# Minibinder design against an insect deaminase-like protein

The starting design is an 85-residue minibinder that lays its second and third helices against a mostly loop-built surface of a 2-iminobutanoate/2-iminopropanoate deaminase-like protein from Endopterygota.

Target sequence: MAVTKRNIISCCVAPPTGPYSHAVLADNVVYVSGTFGIDRRTGEFVCGGTGEEFRQALRNMRTVLKEAGSDFDKVVKVNIILRNMKDLCIINNIYKEYFYELPYPARTIHQGKLPMSAAVEIEAVALSGPVDLGE

Starting design: SKAAEIAALEAEQEALFAELEALGGSAQSLRVLQQHWNAYQQLKAQGQRQEDLIKYLRALVEFIREFIAEAEADSGSDGGRRRRN

Co-folded model of the target and the binder:
Amino acid sequence: MAVTKRNIISCCVAPPTGPYSHAVLADNVVYVSGTFGIDRRTGEFVCGGTGEEFRQALRNMRTVLKEAGSDFDKVVKVNIILRNMKDLCIINNIYKEYFYELPYPARTIHQGKLPMSAAVEIEAVALSGPVDLGE
Amino acid sequence: SKAAEIAALEAEQEALFAELEALGGSAQSLRVLQQHWNAYQQLKAQGQRQEDLIKYLRALVEFIREFIAEAEADSGSDGGRRRRN
Repeated sequence: MAVTKRNIISCCVAPPTGPYSHAVLADNVVYVSGTFGIDRRTGEFVCGGTGEEFRQALRNMRTVLKEAGSDFDKVVKVNIILRNMKDLCIINNIYKEYFYELPYPARTIHQGKLPMSAAVEIEAVALSGPVDLGE
Repeated sequence: SKAAEIAALEAEQEALFAELEALGGSAQSLRVLQQHWNAYQQLKAQGQRQEDLIKYLRALVEFIREFIAEAEADSGSDGGRRRRN
């Protein structure tokens, strides 16, 4: 049996700024590109600091996940890059608003330099379609 | 046909973009819409399914119409761009 691969580029979030797709759906696994807090109407980072950028990044990522037949409750791995680790508490508080169902996905957070002076970037791996949680 | 629908939506996108330009759409708005058009061209060039192309184009047409509606509302009763600046 051949595997399936479908690239996802959504008009409902800011377009890619380089040679990448918003996500790739490989069979039933969604690989979401690094996502930033960009307003699709302006093409600019939202104002208000790291927390507001993270909220917008999560909204953007949700749009991409839903186009792939997924949502936050099907995310299995999250990677977050923070420009400054001092923002970890802010990020965790907002993160819980979106990832509020147990069990939590696996997660890595790093401090790093980000393009265009972004304060935060998030990427994810998720499942698409029905999920059997098992016992 | 799906090919005919794609061609019609592409033509509609072009007409709506020109309409927004004529209404004085901001440089930022026009740049963002051009970037979305470029992303559509990427989808088309890499051989995406016609259903995916249609979905993207419908969303883009709707997005341009939102900008047009805003531009018309801003200029409707008072003659437009003179009042903005």

On binder helix 2, Gln28 and Val32 meet target Thr42, His36 lies against target Cys11 and Pro15, and Gln42 and Leu43 cover target Ile9. On helix 3, Asp52 pairs with target Arg6, Tyr56 runs along target residues 9 to 11, and Phe63, Glu66, Phe67 and Glu70 gather around target Arg41.

All structures and binding outcomes here are predictions, untested by experiment. Each design adds substitutions to the best binder so far, called the template.

Design 1. G25A+F63L changes Gly25, a loop residue with no lasting target contact, and Phe63, which rests on target Arg40 and Arg41. This binder should bind about as avidly as the template, which stays. Leu63 keeps only target Arg40, while binder His36 gains a hydrogen bond to that residue's backbone, possibly offsetting the loss.

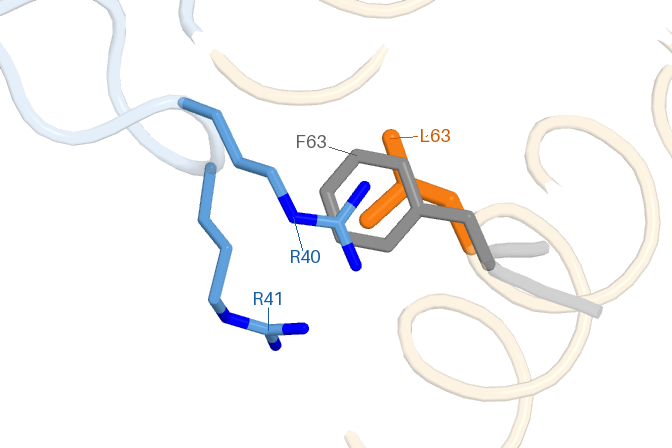
F63L beside target Arg40 and Arg41, with the old side chain gray, the new one orange and target residues blue. In every panel, a dashed line is a polar contact in that particular model; the discussion ignores those that don't recur across predictions.

Design 2. L60Y+F63I replaces Leu60, which touches target Cys11, and the Phe63 ring beside the two target arginines. The pair is predicted to weaken affinity and is dropped. Tyr60 and Ile63 both contact target Cys11. Position 63 leaves both arginines, which may cost more than a new salt bridge from Glu66 to target Arg40 returns.

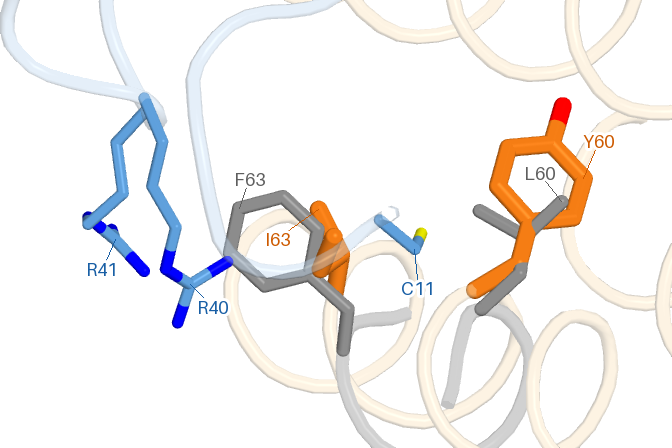
L60Y and F63I with target Cys11, Arg40 and Arg41.

Design 3. L43Q+Q50N alters Leu43, which lies on target Ile9, and Gln50, which has no regular partner. The variant shows better predicted binding and becomes the template. Gln43 still meets target Ile9, though Gln42 no longer does, and His36 and Lys55 reach target Ala14 and Glu67 respectively. A small shift in seating may explain the gain, but neither substitution can be credited alone.

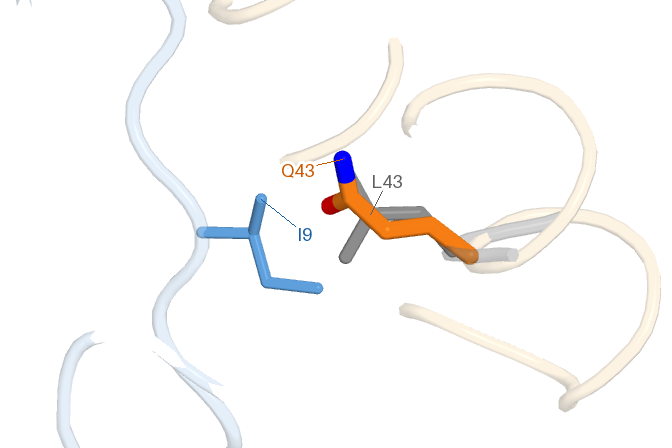
L43Q next to target Ile9.

Design 4. Q35S+Q43I changes Gln35, which grazes target Pro15, and Gln43, on target Ile9. The binder should bind about as avidly as the template and is not adopted. Both new residues keep the same partners, while His36 loses target Ala14. Extra hydrophobicity at position 43 seems to bring no automatic benefit.

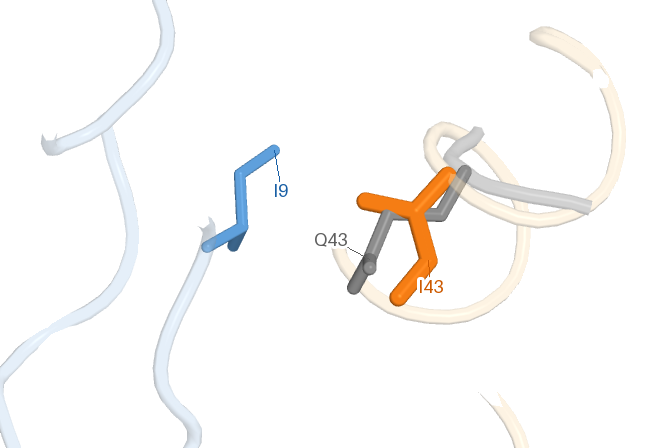
Q43I next to target Ile9.

Design 5. Y56W+E70L enlarges Tyr56, which spans target Ile9, Ser10 and Cys11, and removes the charge of Glu70, paired with target Arg41. Predicted affinity falls sharply, so the template stands. Trp56 covers the same stretch, but Leu70 only brushes the arginine, and contacts with target Ala14 and Glu67 disappear. The lost salt bridge, the bulkier ring or both could be responsible.

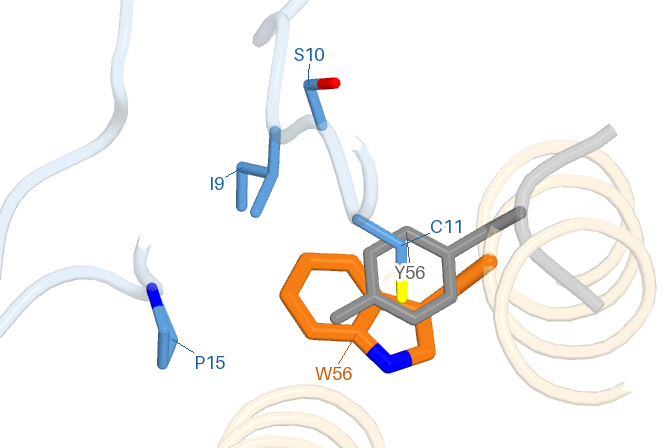
Y56W with target Ile9, Ser10, Cys11 and Pro15.

Design 6. Q43F+F63I replaces Gln43, on target Ile9, and Phe63, on target Arg40 and Arg41. The variant shows poorer modelled binding and is set aside. Phe43 keeps target Ile9, now joined by Gln48 and Asp52, while Ile63 trades target Arg41 for Cys11. As in design 2, a branched side chain may be a poor stand-in for a flat ring against arginine.

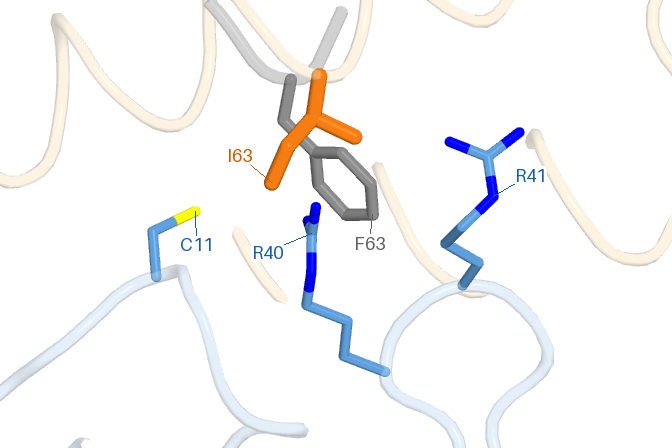
F63I among target Cys11, Arg40 and Arg41.

Design 7. D52Q+Y56W neutralizes Asp52, the salt-bridge partner of target Arg6, and enlarges Tyr56 over target residues 9 to 11. This binder should bind far less avidly than the template and is discarded. Gln52 hardly reaches the arginine, and Gln48 loses its hydrogen bond to target Asn7. Trp56 keeps its partners, but both designs containing it also lose a salt bridge, so its own effect remains uncertain.

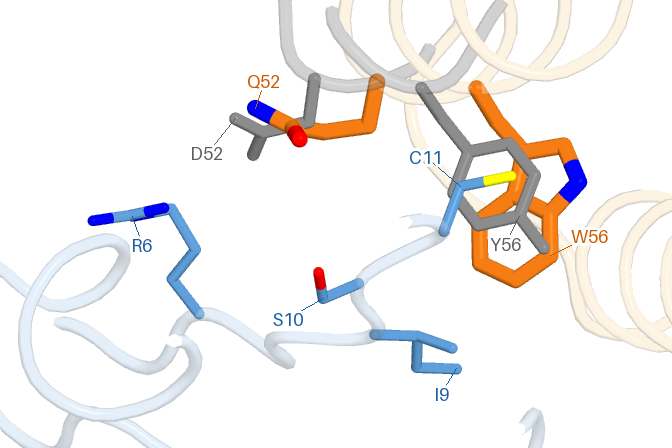
D52Q and Y56W with target Arg6, Ile9, Ser10 and Cys11.

Design 8. Q43L+E66D returns Gln43, on target Ile9, to leucine and shortens Glu66, which pairs with target Arg41. The change is expected to weaken affinity and is not kept. Leu43 holds the same contact, but Asp66 scarcely meets the arginine, and contacts with target Ala14 and Glu67 lapse. The salt bridge probably needs glutamate's reach, although undoing L43Q may also contribute.

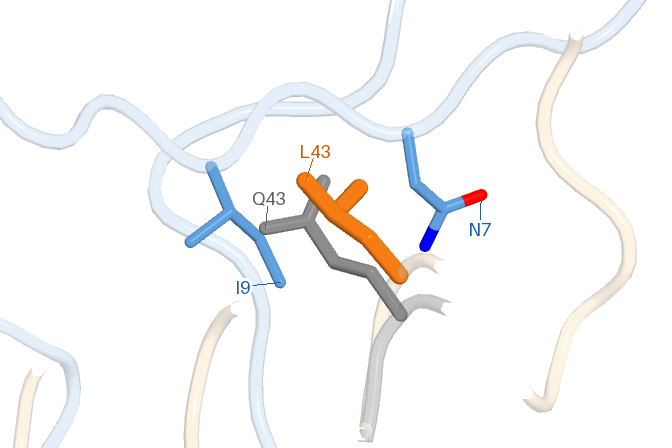
Q43L near target Asn7 and Ile9.

Design 9. Q48D+L60F changes loop residue Gln48, hydrogen-bonded to the backbone of target Asn7, and Leu60, on target Cys11. The variant shows better computed binding and becomes the template. Asp48 also bonds to target Asn7, and Phe60 stays on target Cys11. His36 now lies against target Arg40 and bonds to its backbone, and Gln42 regains target Ile9, while contacts with target Ala14 and Glu67 go. The larger ring may fill space better, and the acid may suit nearby target Arg6.

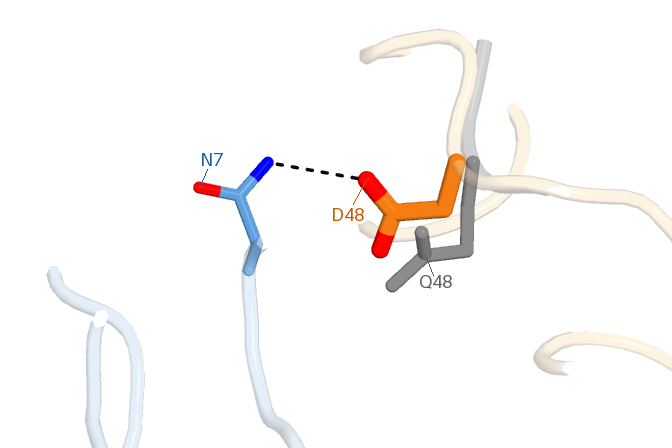
Q48D beside target Asn7.

Design 10. L33V+F63L trims Leu33, which has no persistent target contact, and Phe63, on target Arg40 and Arg41. The binder should bind less avidly than the template, which is retained. Leu63 only skims the arginines, and His36 loses its hold on target Arg40. Leucine was tolerated in design 1, where His36 gained that hydrogen bond, so its cost may depend on context, or Val33 may share the blame.

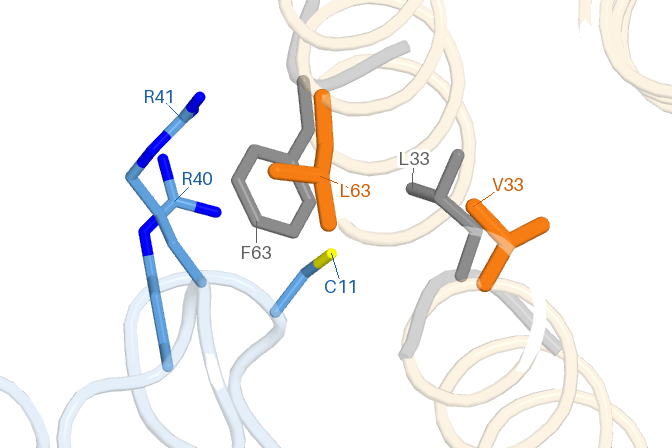
L33V and F63L with target Cys11, Arg40 and Arg41.

Design 11. A39E+F63Y puts a charge at Ala39, which lightly touches target Ile9, Pro15 and Pro16, and adds a hydroxyl to Phe63, on target Arg40 and Arg41. Predicted affinity drops greatly, and the pair is rejected. No reliable bound arrangement emerges, so contacts cannot explain the result. Burying a carboxylate among nonpolar residues is one plausible cause.

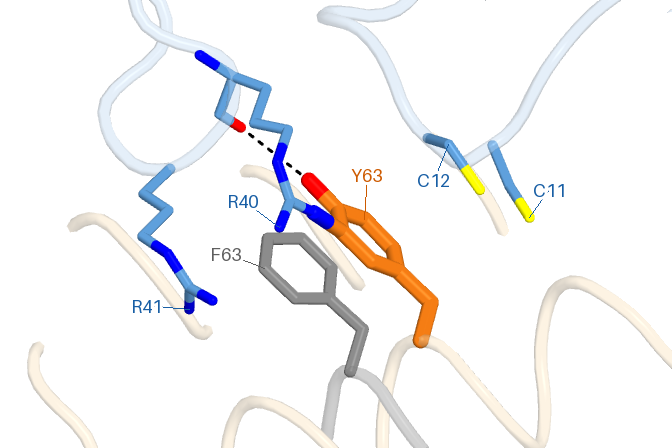
F63Y with target Cys11, Cys12, Arg40 and Arg41.

Design 12. A39L+K55Y enlarges Ala39, at that same nonpolar patch, and replaces Lys55, which just reaches target Glu67. The variant shows much poorer predicted binding and is dropped. Leu39 presses on target Ile9 and Pro15, and Tyr55 on target Glu67. However, His36 leaves target Arg40 to bond with the backbone of target Val13, and Val32 loses target Arg41. Bulk at position 39 may push helix 2 out of place.

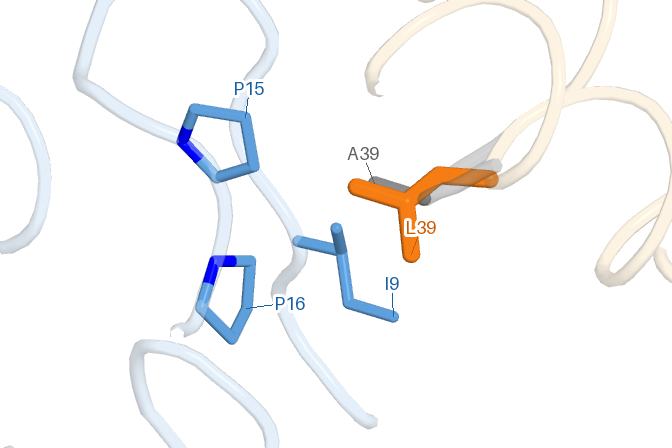
A39L against target Ile9, Pro15 and Pro16.

Design 13. Q35I+F60Y alters Gln35, at the edge of target Pro15, and Phe60, on target Cys11. This binder should bind about as avidly as the template, so nothing carries forward. Ile35 sits more fully on the proline, and Tyr60 keeps the cysteine. Position 60 appears to accept either ring, which points toward F63I as the liability in design 2.

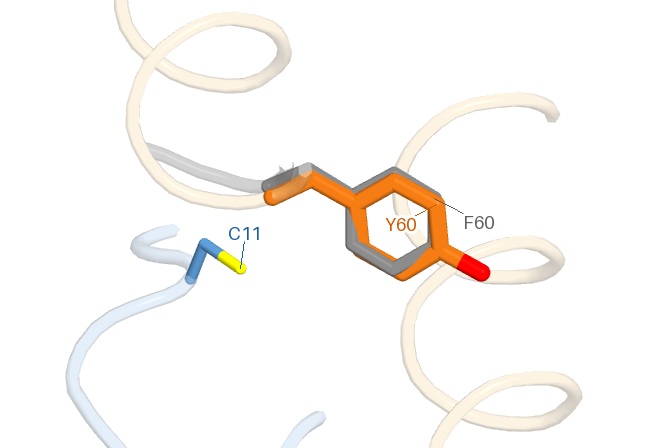
F60Y beside target Cys11.

Design 14. V32E+Q43F changes Val32, lying on target Arg41 and Thr42, and Gln43, on target Ile9. The pair is predicted to weaken affinity, and the template stays. Both keep their partners, but Glu32 forms no salt bridge. Gln42 loses target Ile9 and a backbone hydrogen bond to target Tyr20, though Gln46 gains a bond to target Asn7. An unpaired charge or crowding by Phe43 could explain the decline.

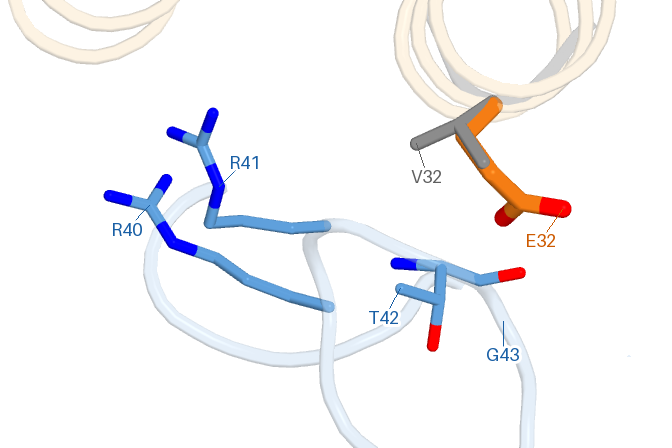
V32E with target Arg40, Arg41, Thr42 and Gly43.

Design 15. A39I+K55D replaces Ala39, close to target Ile9, Pro15 and Pro16, and reverses the charge of Lys55, near target Glu67. The variant shows far poorer modelled binding and is discarded. Ile39 contacts target Ile9 and Pro15, while Asp55 has no stable partner. His36 and Val32 rearrange as in design 12, again suggesting too much bulk at position 39, though repulsion between the two acids may add to it.

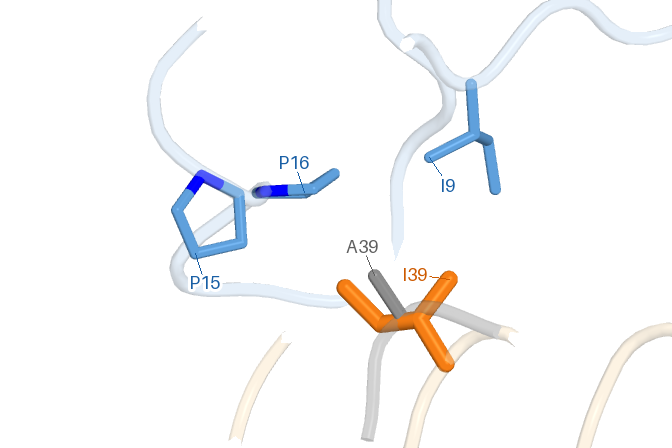
A39I against target Ile9, Pro15 and Pro16.

Design 16. H36F+Q43M changes His36, which touches target Cys11, Pro15 and Arg40 and bonds to that arginine's backbone, and Gln43, on target Ile9. The binder should bind more avidly than the template and replaces it. Phe36 gives up the hydrogen bond but keeps those neighbors and adds target Val13, while Met43 stays on target Ile9. A nonpolar ring probably suits this largely hydrophobic loop, and flexible methionine may help too.

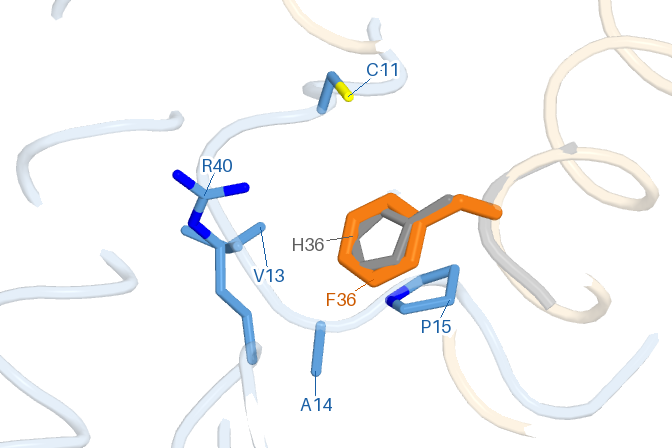
H36F with target Cys11, Val13, Ala14, Pro15 and Arg40.

Design 17. F36W+F67I enlarges Phe36, set among target Cys11, Val13, Pro15 and Arg40, and replaces Phe67, on target Arg41. Computed affinity is much weaker, so the template stands. Trp36 loses target Val13, and Ile67 makes no lasting contact. The larger ring may fit badly, and the loss of an aromatic face against target Arg41 may matter as well.

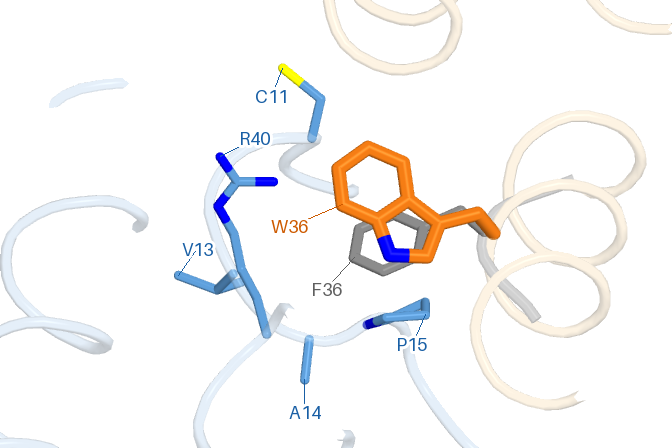
F36W with target Cys11, Val13, Ala14, Pro15 and Arg40.

Design 18. A39V+Q42W enlarges Ala39, which skims target Ile9, Pro15 and Pro16, and Gln42, which touches target Ile9 and bonds to the backbone of target Tyr20. The variant shows poorer predicted binding and is not kept. Val39 meets target Pro16 and Trp42 keeps target Ile9, but the bond to target Tyr20 goes, as does that from Asp48 to target Asn7. The added packing seemingly fails to repay these polar losses.

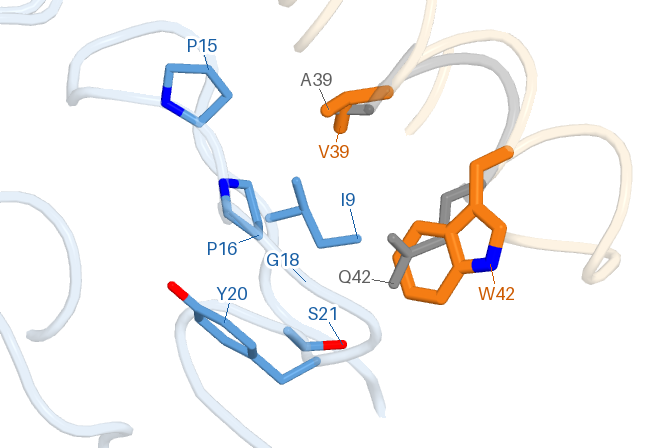
A39V and Q42W with target Ile9, Pro15, Pro16 and Tyr20.

The best binder overall is design 16, which is predicted to bind far better than the starting design and has a confidently modelled interface. It carries H36F+L43M+Q48D+Q50N+L60F.

Final design: SKAAEIAALEAEQEALFAELEALGGSAQSLRVLQQFWNAYQQMKAQGDRNEDLIKYLRAFVEFIREFIAEAEADSGSDGGRRRRN

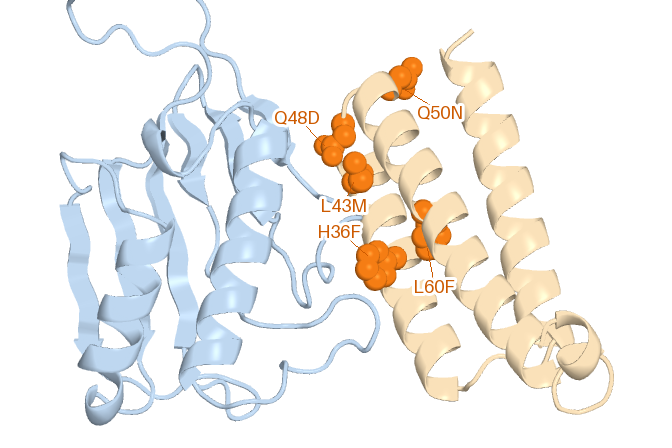
The final complex, with the target pale blue, the binder pale orange and side chains that differ from the start as orange spheres.

The predictions favor a nonpolar center over the target loop from Ile9 to Pro16: phenylalanine at binder position 36, tyrosine at 56, phenylalanine or tyrosine at 60, and a small alanine at 39. Methionine or glutamine at 43 accompanies predicted gains. Around target Arg40 and Arg41, they favor the rings of Phe63 and Phe67 with the long acids Glu66 and Glu70. At the other end, the preferred design keeps Asp52 paired with target Arg6, Asp48 bonded to target Asn7, and Gln42 bonded to the backbone of target Tyr20.

Because substitutions come in pairs, each single-position preference is an inference. With that caution, the predictions argue against larger residues at 39, tryptophan at 36, 42 or 56, phenylalanine at 43, glutamate at 32, isoleucine at 63 or 67, and shortening or neutralizing the acids that form salt bridges.